Scientist: Let's start with the surface our nanobody covers on the target, a bacterial OmpA family protein. It is built from helix and strand residues with a few from loops, and it mixes greasy side chains with charged ones of both signs. Here are the two chains, each numbered straight through from its first residue.
Target, OmpA family protein: MAIKVQGYPGSRVVIDGHTDSVGSKEYNQELSVNRAKAVRDYFLTIENLINFQIEIHGYGESQPIAPNETEEGREKNRRVEIIIVP
Starting nanobody: QVQLVESGGGLVQPGGSLRLSCAASGFISGITGMYWVRQAPGKGPEWLSHMRLKDGSVKYTDSVKGRFTISRDNAKNTLYLQMNSLKPDDTAVYYCVALLRGGRLRFYWGQGTQVTVSS

Co-folded model of the target and the binder:
Amino acid sequence: MAIKVQGYPGSRVVIDGHTDSVGSKEYNQELSVNRAKAVRDYFLTIENLINFQIEIHGYGESQPIAPNETEEGREKNRRVEIIIVP
Amino acid sequence: QVQLVESGGGLVQPGGSLRLSCAASGFISGITGMYWVRQAPGKGPEWLSHMRLKDGSVKYTDSVKGRFTISRDNAKNTLYLQMNSLKPDDTAVYYCVALLRGGRLRFYWGQGTQVTVSS
């Protein structure tokens, strides 16, 4: 198993979805939520997260980590981040 | 930083074949898994297949098992999806997705390539 969720029972797993700026803000909001949900569903097939508190957030294009003006920056923004909070 | 570039999409008739490519570049040593994910109109993303880079193991969702084959050229850092016996229901944007382990767990998504299966 390449991924392991480490934490105490009741720990929070926060899954944040993000997009680049291509497309409407409304479309990207929905896409970001759906990406985060898809990652949650994937983890449930390979990890037992049933005893964890799972939070899903979609931020659309509103939280870039790189400039959307270049494809290199847009690639960095097309991401889902997973945070384990003990 | 990883960069994922998909190619090989297009218009194809039912029963036809396409081969999708995903070239991975940049900081690729942190990649632990690579995936094909598609999104059809009006639907959420569907995980089709993945390859674990540690041991090369592969898995497929039932809807594509037997028709699609994931493979990788390690020398070129390129992931492939051979799609045979295509159906109209396979029409979607196909994304290459990479899982990176570092200080954080992150899935990076390419821009996607459109596959349209139409008679």
What holds them together at the outset?

Colleague: Mostly the third CDR loop of the binder. Its Phe107 sits among the target's Val39, Tyr42, Phe43 and Ile82, Arg104 and Arg106 form salt bridges with target Glu81, and Tyr108 lies against target Lys76 and Arg79. From CDR1, Tyr35 hydrogen-bonds to target Tyr42. Framework Trp47 adds contacts with Ala38, Val39 and Tyr42. All of this, structures and binding outcomes alike, is computed by a model; nothing has been measured.

Scientist: First round: G33E in CDR1, with K54S and D55G in CDR2. True or false: these edits strengthen predicted binding to the target.

Colleague: True, predicted binding improves, and all three edits enter the template. Gly33 touches nothing on the target, while Glu33 reaches target Ala2. Positions 54 and 55 have no lasting contact before or after. One small contact is thin evidence, so the gain can't be assigned to any single edit.

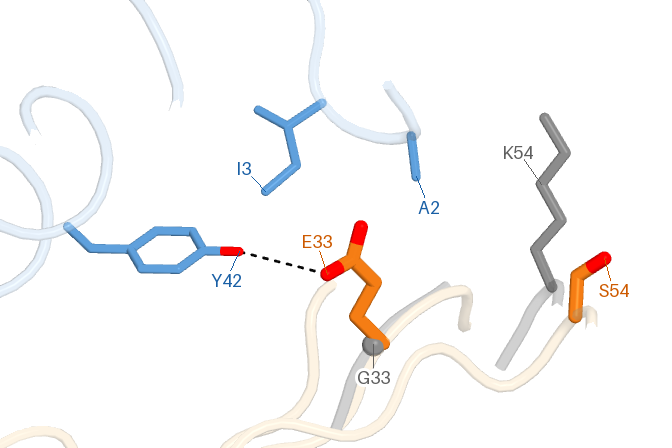
Close-up of G33E and K54S near target Ala2, Ile3 and Tyr42, with the old side chains gray, the new ones orange and the target's residues blue. Each close-up shows one of several predicted models, with close polar atoms joined by dashes; a bond that most other predictions lack is treated as absent in the text.

Scientist: Next, R101D, in CDR3. Would this variant be a stronger or a weaker candidate for binding the target?

Colleague: Much weaker, by prediction, so the template stays as it is. Arg101 only grazes target Ala2, Ile3 and Lys4, and Asp101 keeps just a light touch on Lys4. Around it, Glu33 loses Ala2 and Leu99 moves from target Ile3 to Met1, while Gln3 gains Glu75. A negative charge near Lys4 ought to be welcome, so charge alone doesn't account for such a large drop. The contacts leave it largely unexplained.

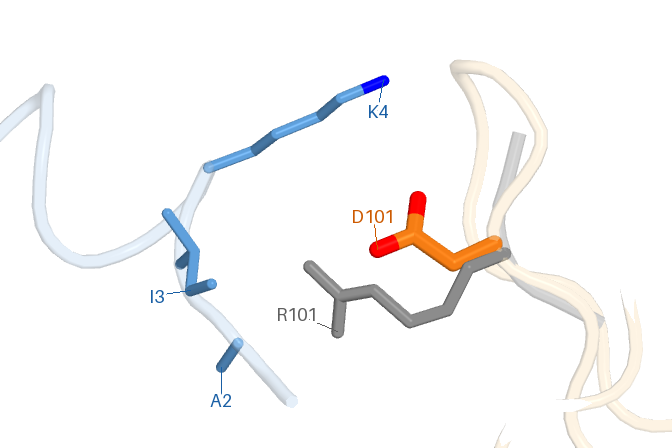
Close-up of R101D with target Ala2, Ile3 and Lys4.

Scientist: Now three CDR3 edits together: R104K, F107W and Y108R. True or false: they would boost the binder's predicted affinity for the target.

Colleague: False; predicted affinity falls sharply, and the template is unchanged. In the template, Arg104 pairs with target Glu81. Phe107 touches Ile3, Val39, Tyr42, Phe43 and Ile82, and its backbone bonds with that of Val80. Tyr108 rests on Lys76 and Arg79. With the edits, the model finds no arrangement it trusts, so there are no new contacts to read. One likely problem is Arg108, which would bring positive charge towards two positive target residues, but the round can't separate the three edits.

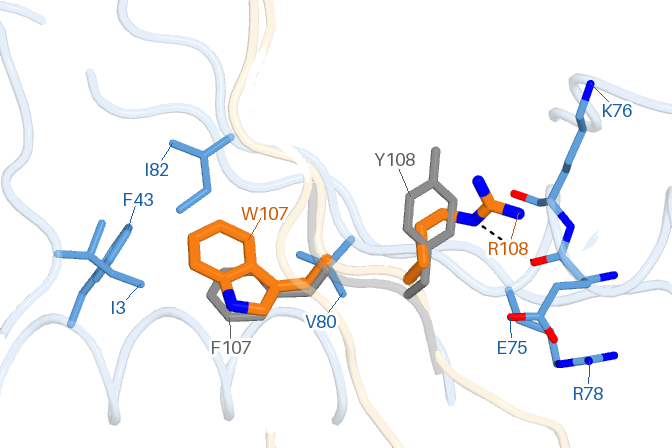
Close-up of F107W and Y108R, with target Ile3, Phe43, Glu75, Lys76, Arg78, Val80 and Ile82.

Scientist: R106K and F107L, again in CDR3. True or false: this pair strengthens predicted binding.

Colleague: False; predicted binding gets far weaker, and we keep the template. Arg106 has a salt bridge with target Glu81, and Phe107 fills the greasy area around Val39, Phe43 and Ile82. Lys106 keeps the positive charge, so the smaller Leu107 may be the greater loss. That is only an inference: the model again settles on no reliable pose, and the edits came together.

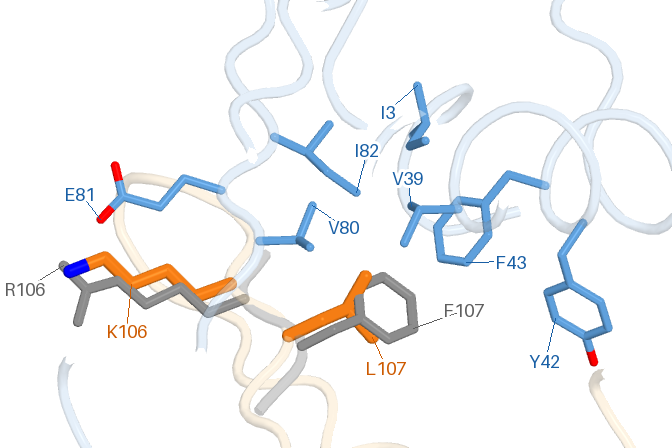
Close-up of R106K and F107L, with target Ile3, Val39, Tyr42, Phe43, Val80, Glu81 and Ile82.

Scientist: Y35W in CDR1, with L105A and F107W in CDR3. A stronger or a weaker candidate?

Colleague: Far weaker, the model predicts, so nothing is carried forward. Tyr35 contacts and hydrogen-bonds to target Tyr42. Leu105 touches target Ile82 and pairs with it backbone to backbone, and Phe107 has its usual greasy neighbours. Once more no dependable pose emerges. Ala105 offers much less greasy surface than Leu, and Trp35 and Trp107 are bulkier than what they replace. Any of the three could be responsible.

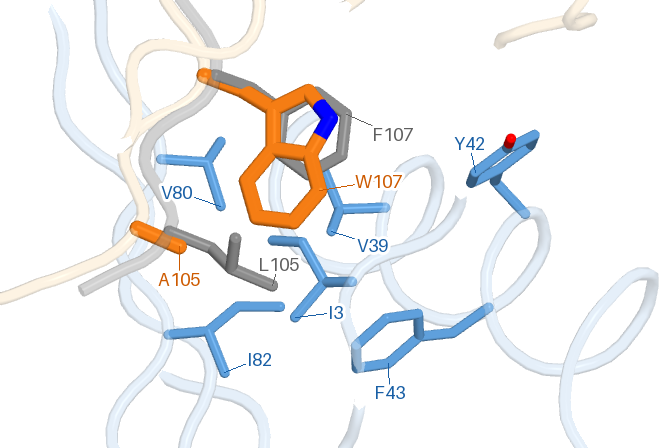
Close-up of L105A and F107W, with target Ile3, Val39, Tyr42, Phe43, Val80 and Ile82.

Scientist: Then Y35R by itself. Would it boost predicted affinity, true or false?

Colleague: False; predicted affinity goes down a long way, and the template stands. This time there is one edit to blame. Tyr35 gives target Tyr42 both a hydrogen bond and side-chain contact. Arg35 replaces a neutral aromatic ring with a flexible, charged chain, which probably suits that neighbour less well. The model has no trustworthy pose for the variant, so what Arg35 would touch is unknown.

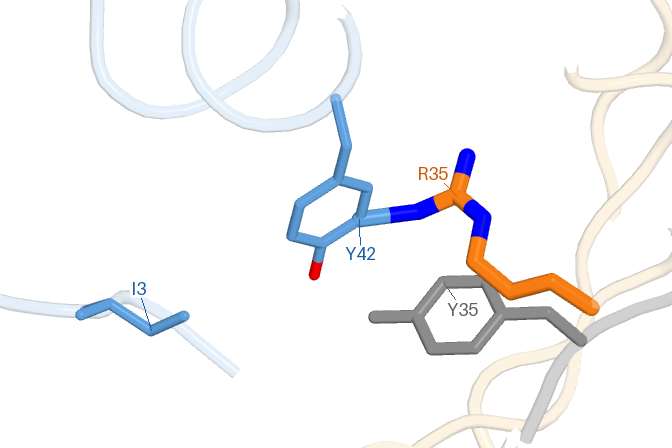
Close-up of Y35R with target Ile3 and Tyr42.

Scientist: Position 35 again, in company: E33Q and Y35D in CDR1, plus R104K in CDR3. True or false: predicted binding gets stronger.

Colleague: False; predicted binding is essentially unchanged, and the template is kept. Asp35 loses target Tyr42 altogether, but Gln33 now hydrogen-bonds to that same Tyr42, and His50 touches it too. Trp47 gives up its hydrogen bond to the backbone of Ala38. Lys104 keeps the salt bridge with Glu81, as its positive charge allows. The new contacts at Tyr42 may offset the lost ones, though the trio can't prove it.

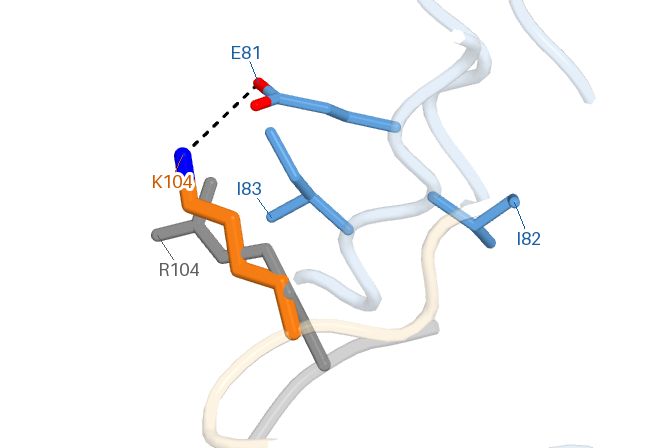
Close-up of R104K with target Glu81, Ile82 and Ile83.

Scientist: Y108K, a single CDR3 edit. Stronger or weaker as a candidate?

Colleague: Much weaker, by prediction, and the template doesn't change. Tyr108 lies against target Lys76 and Arg79, where a neutral ring can sit beside positive charges. Lys108 would add a third positive charge, and repulsion is the likely reason for the fall. The model gives no reliable pose to confirm it.

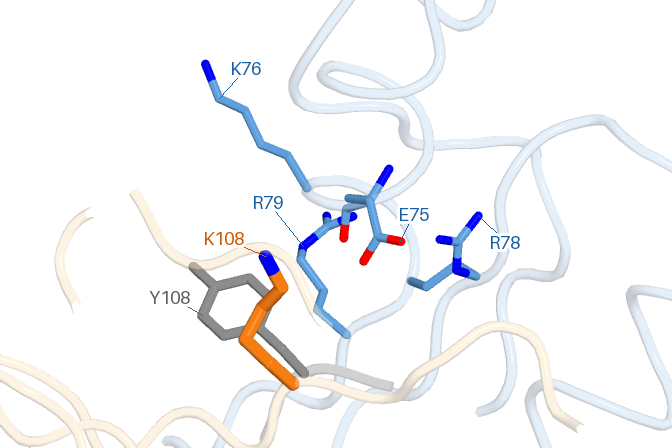
Close-up of Y108K with target Glu75, Lys76, Arg78 and Arg79.

Scientist: What about an uncharged residue there? The edits are F107L and Y108I. True or false: they raise predicted affinity.

Colleague: False; predicted affinity goes down, plainly but less drastically, and the template remains. Leu107 keeps target Val39, Phe43 and the backbone bond with Val80, but loses Ile3, Tyr42 and Ile82. Ile108 leaves Lys76 and Arg79 for Glu75. Elsewhere, Leu4 loses its side contact with Glu75, Tyr35 its hydrogen bond to Tyr42, and Leu105 its contact with Ile82. Two smaller, non-aromatic side chains seem to cover less of the surface, but their shares can't be split.

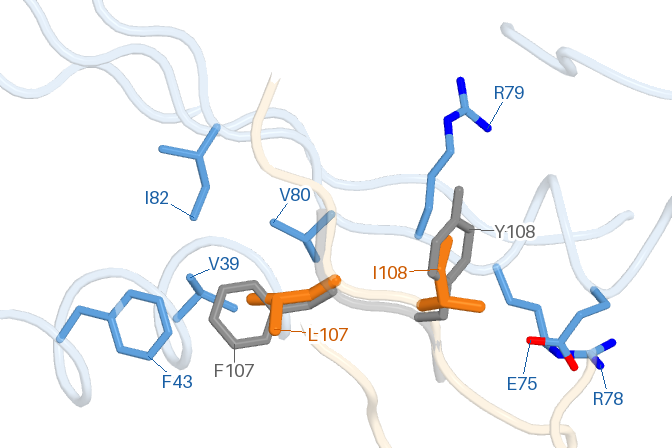
Close-up of F107L and Y108I, with target Val39, Phe43, Glu75, Arg78, Arg79, Val80 and Ile82.

Scientist: Away from CDR3, then: I28T in CDR1 and V58T in CDR2. Do they strengthen predicted binding, true or false?

Colleague: True, predicted binding improves, and both threonines join the template. Yet neither position has a lasting target contact before or after, and no other contact changes. Both edits trade a greasy side chain for a more polar one, but the interface doesn't show why that helps.

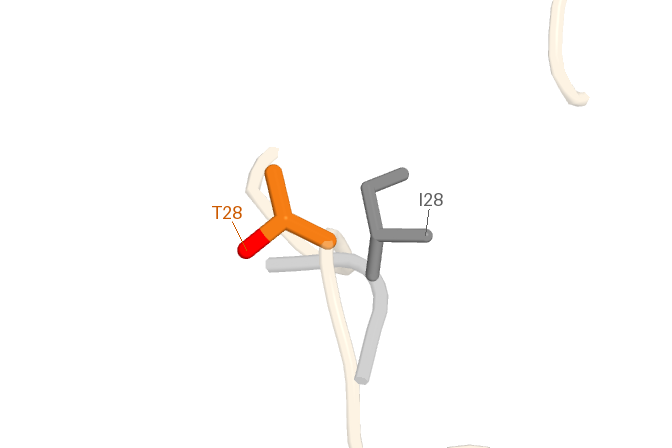
Close-up of I28T, with no target residue near enough to be drawn.

Scientist: From that template, S29L in CDR1 and R52G in CDR2. A stronger or a weaker candidate?

Colleague: Stronger, the model predicts, and both edits are carried forward. The contacts point the other way, if anything. Arg52 brushes target Met1 and Ala2, and Gly52 touches neither. Arg101 also loses a hydrogen bond to the backbone of Ala2. Leu29 has no lasting contact, and neither did Ser29. So the target's first residues are held less, and the gain has no visible source at the interface.

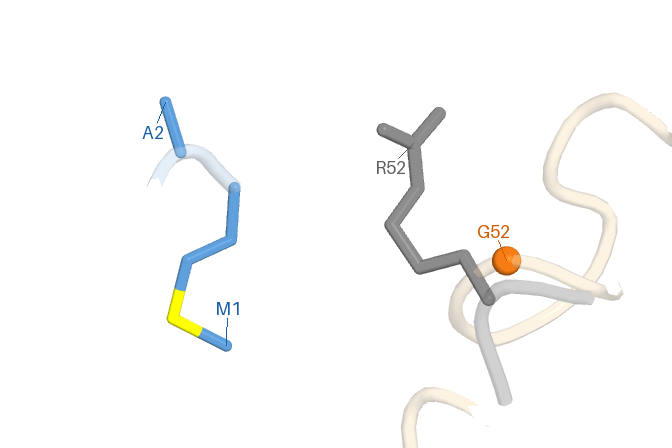
Close-up of R52G with target Met1 and Ala2.

Scientist: R104I in CDR3 removes a charge that forms a salt bridge. True or false: it would boost predicted affinity.

Colleague: True, predicted affinity goes up, and Ile104 enters the template. Arg104 has its salt bridge with target Glu81 and also touches Ile83. Ile104 gives up the salt bridge but still touches both residues, and Pro45 gains a contact with target Arg35. A greasy side chain probably suits Ile83 well enough to repay the lost charge pairing, especially as Arg106 can still pair with Glu81.

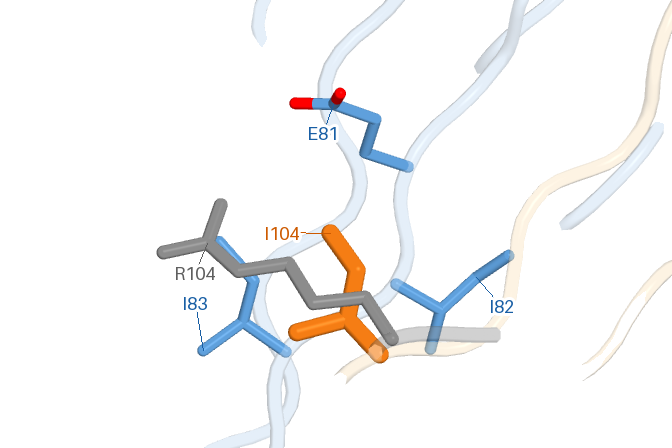
Close-up of R104I with target Glu81, Ile82 and Ile83.

Scientist: E33M in CDR1, with H50V and L53I in CDR2. True or false: predicted binding improves.

Colleague: False; predicted binding is essentially unchanged, so the template stays. In the current template Glu33 no longer has a steady contact, and Met33 picks up target Ala2. His50 merely skims Tyr42, and Val50 loses even that. Position 53 is clear of the target with either residue. Small changes at the margin fit a level result.

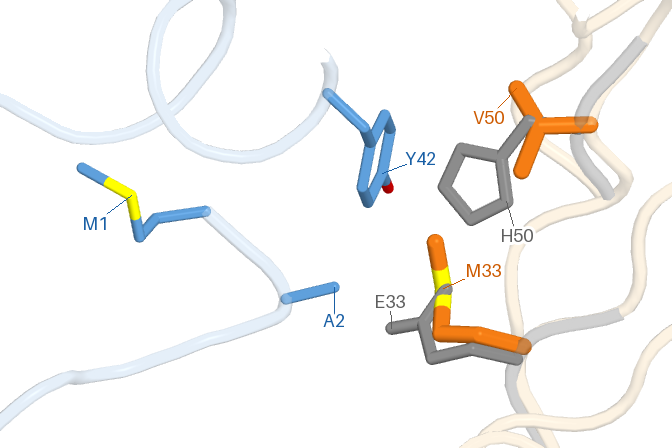
Close-up of E33M and H50V with target Met1, Ala2 and Tyr42.

Scientist: F107L has only appeared with partners. By itself, is it a stronger or a weaker candidate?

Colleague: Weaker, by prediction, and Phe107 stays in the template. Leu107 still touches target Ile3, Val39 and Ile82 and keeps the backbone bond with Val80, but it no longer reaches Tyr42 or Phe43. Tyr35 also loses its hydrogen bond to Tyr42, while Glu33 gains Met1. Leu is smaller than Phe and has no ring, which plausibly explains the contacts it misses.

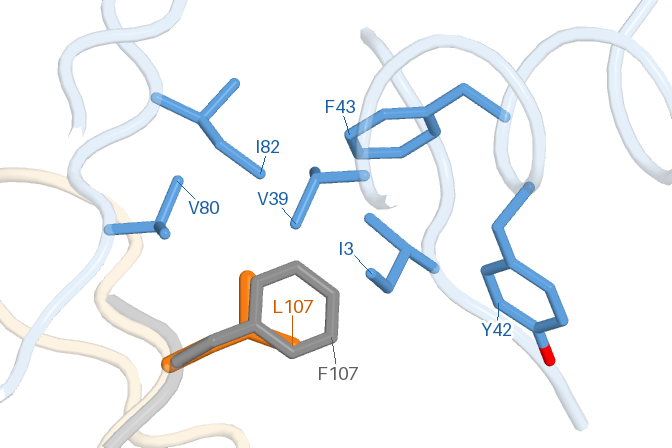
Close-up of F107L with target Ile3, Val39, Tyr42, Phe43, Val80 and Ile82.

Scientist: E33Y in CDR1, with I104M and L105F in CDR3. Would these boost predicted affinity, true or false?

Colleague: False; predicted affinity drops heavily, and the template is untouched. That happens despite new contacts. Tyr33 touches target Met1 and Ile3 and hydrogen-bonds to the backbone of Met1. Phe105 adds Ile3 while keeping Ile82 and its backbone pairing. On the other side, Met104 loses Ile83 and Pro45 loses Arg35. Those losses look too small for such a fall, so the contacts don't really explain it, and no one edit can be singled out.

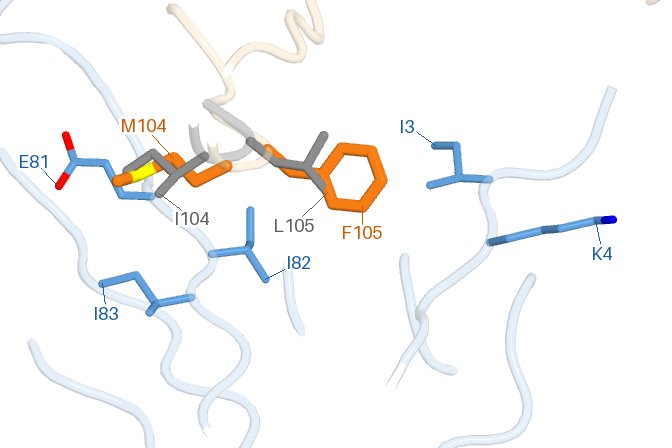
Close-up of I104M and L105F, with target Ile3, Lys4, Glu81, Ile82 and Ile83.

Scientist: H50W in CDR2 and F107W in CDR3, so two larger aromatics. True or false: predicted binding is strengthened.

Colleague: False; predicted binding becomes far weaker, and we stay with the template. Trp107 keeps target Ile3, Val39, Ile82 and the backbone bond with Val80, but misses Tyr42 and Phe43. Trp50 moves from Tyr42 to Met1. Leu105 loses its side contact with Ile82, and Pro45 loses Arg35. Trp may simply be too large for the space Phe107 fills, though Trp50 could share the blame.

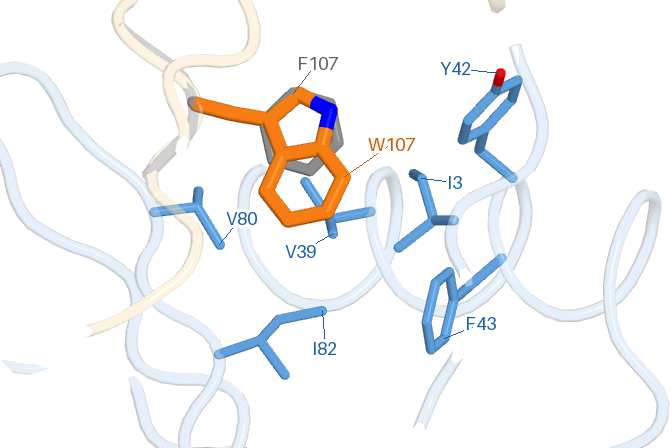
Close-up of F107W with target Ile3, Val39, Tyr42, Phe43, Val80 and Ile82.

Scientist: I104T with F107L, both in CDR3. Stronger or weaker?

Colleague: Far weaker, the model predicts, and the template holds. Thr104 keeps target Glu81 but loses Ile83. Leu107 keeps Val39, Ile82 and the Val80 backbone bond, but loses Ile3, Tyr42 and Phe43. Tyr35 loses its hydrogen bond as well. F107L alone, on this same template, costs less, so Thr104 probably adds harm of its own, being smaller and more polar than Ile beside Ile83.

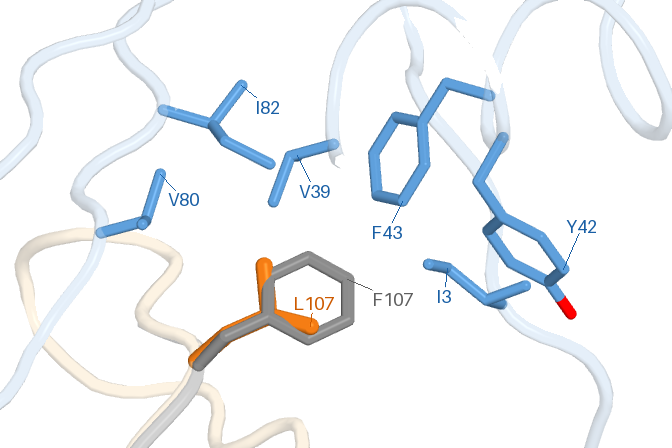
Close-up of F107L, made together with I104T, with target Ile3, Val39, Tyr42, Phe43, Val80 and Ile82.

Scientist: R106Y, a single edit in CDR3. Would it raise predicted affinity, true or false?

Colleague: False; predicted affinity goes down, and Arg106 stays in the template. Arg106 has a salt bridge with target Glu81, although it also lies close to the like charge of Arg79. Tyr106 still touches Glu81 but can't form the salt bridge, and Pro45 loses Arg35. The lost charge pairing appears to matter more than any relief from Arg79.

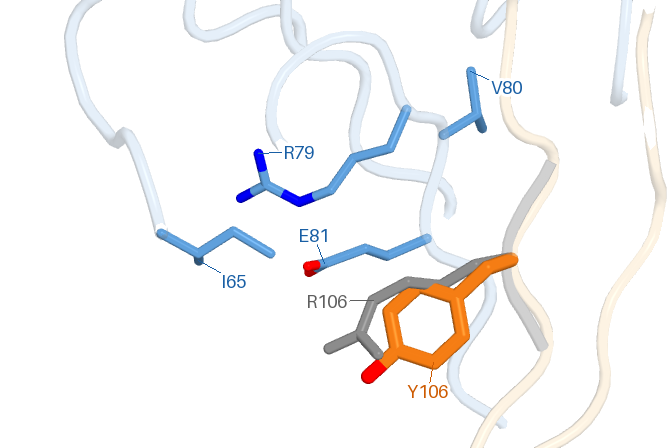
Close-up of R106Y with target Ile65, Arg79, Val80 and Glu81.

Scientist: And Y35L in CDR1 with L105F in CDR3. True or false: the pair strengthens predicted binding.

Colleague: False; predicted binding gets much weaker, so neither edit is kept. Leu35 still touches target Tyr42 but has no way to hydrogen-bond to it. Phe105 keeps the backbone pairing with Ile82, while its side chain turns to Ile3. Trp47 loses Ala38 and Val39 and touches Asp41 and Thr45 instead, and His50 gains a hydrogen bond to Tyr42. The shift of Trp47 suggests a wider disturbance, which can't be pinned on either edit.

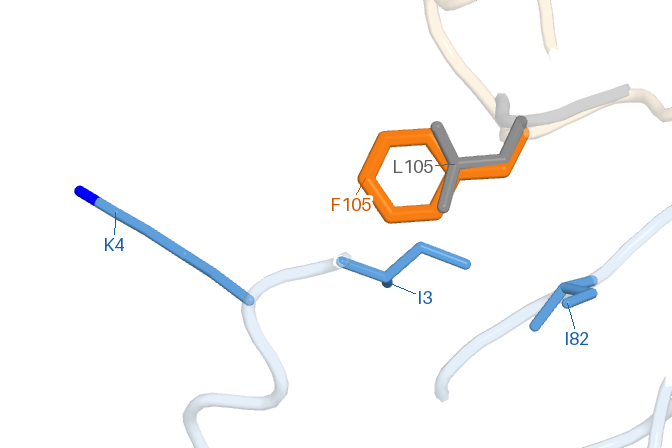
Close-up of L105F with target Ile3, Lys4 and Ile82.

Scientist: So which design is the best overall?

Colleague: The template as it now stands, predicted to bind far better than the start. It carries I28T, S29L, G33E, R52G, K54S, D55G, V58T and R104I.
Best design: QVQLVESGGGLVQPGGSLRLSCAASGFTLGITEMYWVRQAPGKGPEWLSHMGLSGGSTKYTDSVKGRFTISRDNAKNTLYLQMNSLKPDDTAVYYCVALLRGGILRFYWGQGTQVTVSS

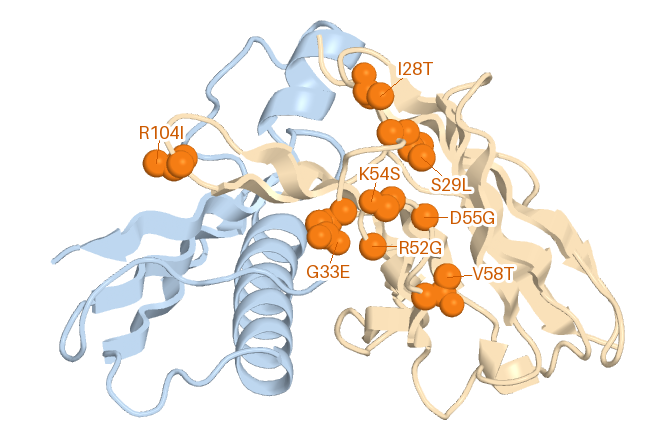
The whole final complex, with the target pale blue, the binder pale orange and the side chains that differ from the start shown as orange spheres.

Scientist: What does this target want from a binder, then?

Colleague: The predictions favor keeping the CDR3 core. Position 107 wants Phe, to fill the greasy area around target Ile3, Val39, Tyr42, Phe43 and Ile82. Leu is weaker there even alone, and every set containing Trp fares badly. Position 108 wants a neutral aromatic such as Tyr beside Lys76 and Arg79. Lys fails alone, and Arg and Ile fail in company. Avoid adding positive charge there.

At 106, Arg is favored for its salt bridge with Glu81. At 104, a greasy Ile beside Ile83 beats Arg, while Lys is tolerated in a mixed set, and Met and Thr appear only in sets that lose. Leu105 looks worth keeping, but Ala and Phe were tried there only with other edits. Arg101 shouldn't become Asp, for reasons the contacts don't show.

In CDR1, Tyr35 suits target Tyr42, and Arg is a poor substitute. Asp passes only alongside Gln33, which makes its own bond to Tyr42. Position 33 itself is more forgiving: Glu, Gln and Met all appear in sets that hold level or improve.

Finally, don't judge edits by contacts alone. The changes at 28, 29, 52, 54, 55 and 58 all arrive in sets that improve the prediction, with little or nothing gained at the interface. They are worth keeping as groups, since their separate effects are unknown.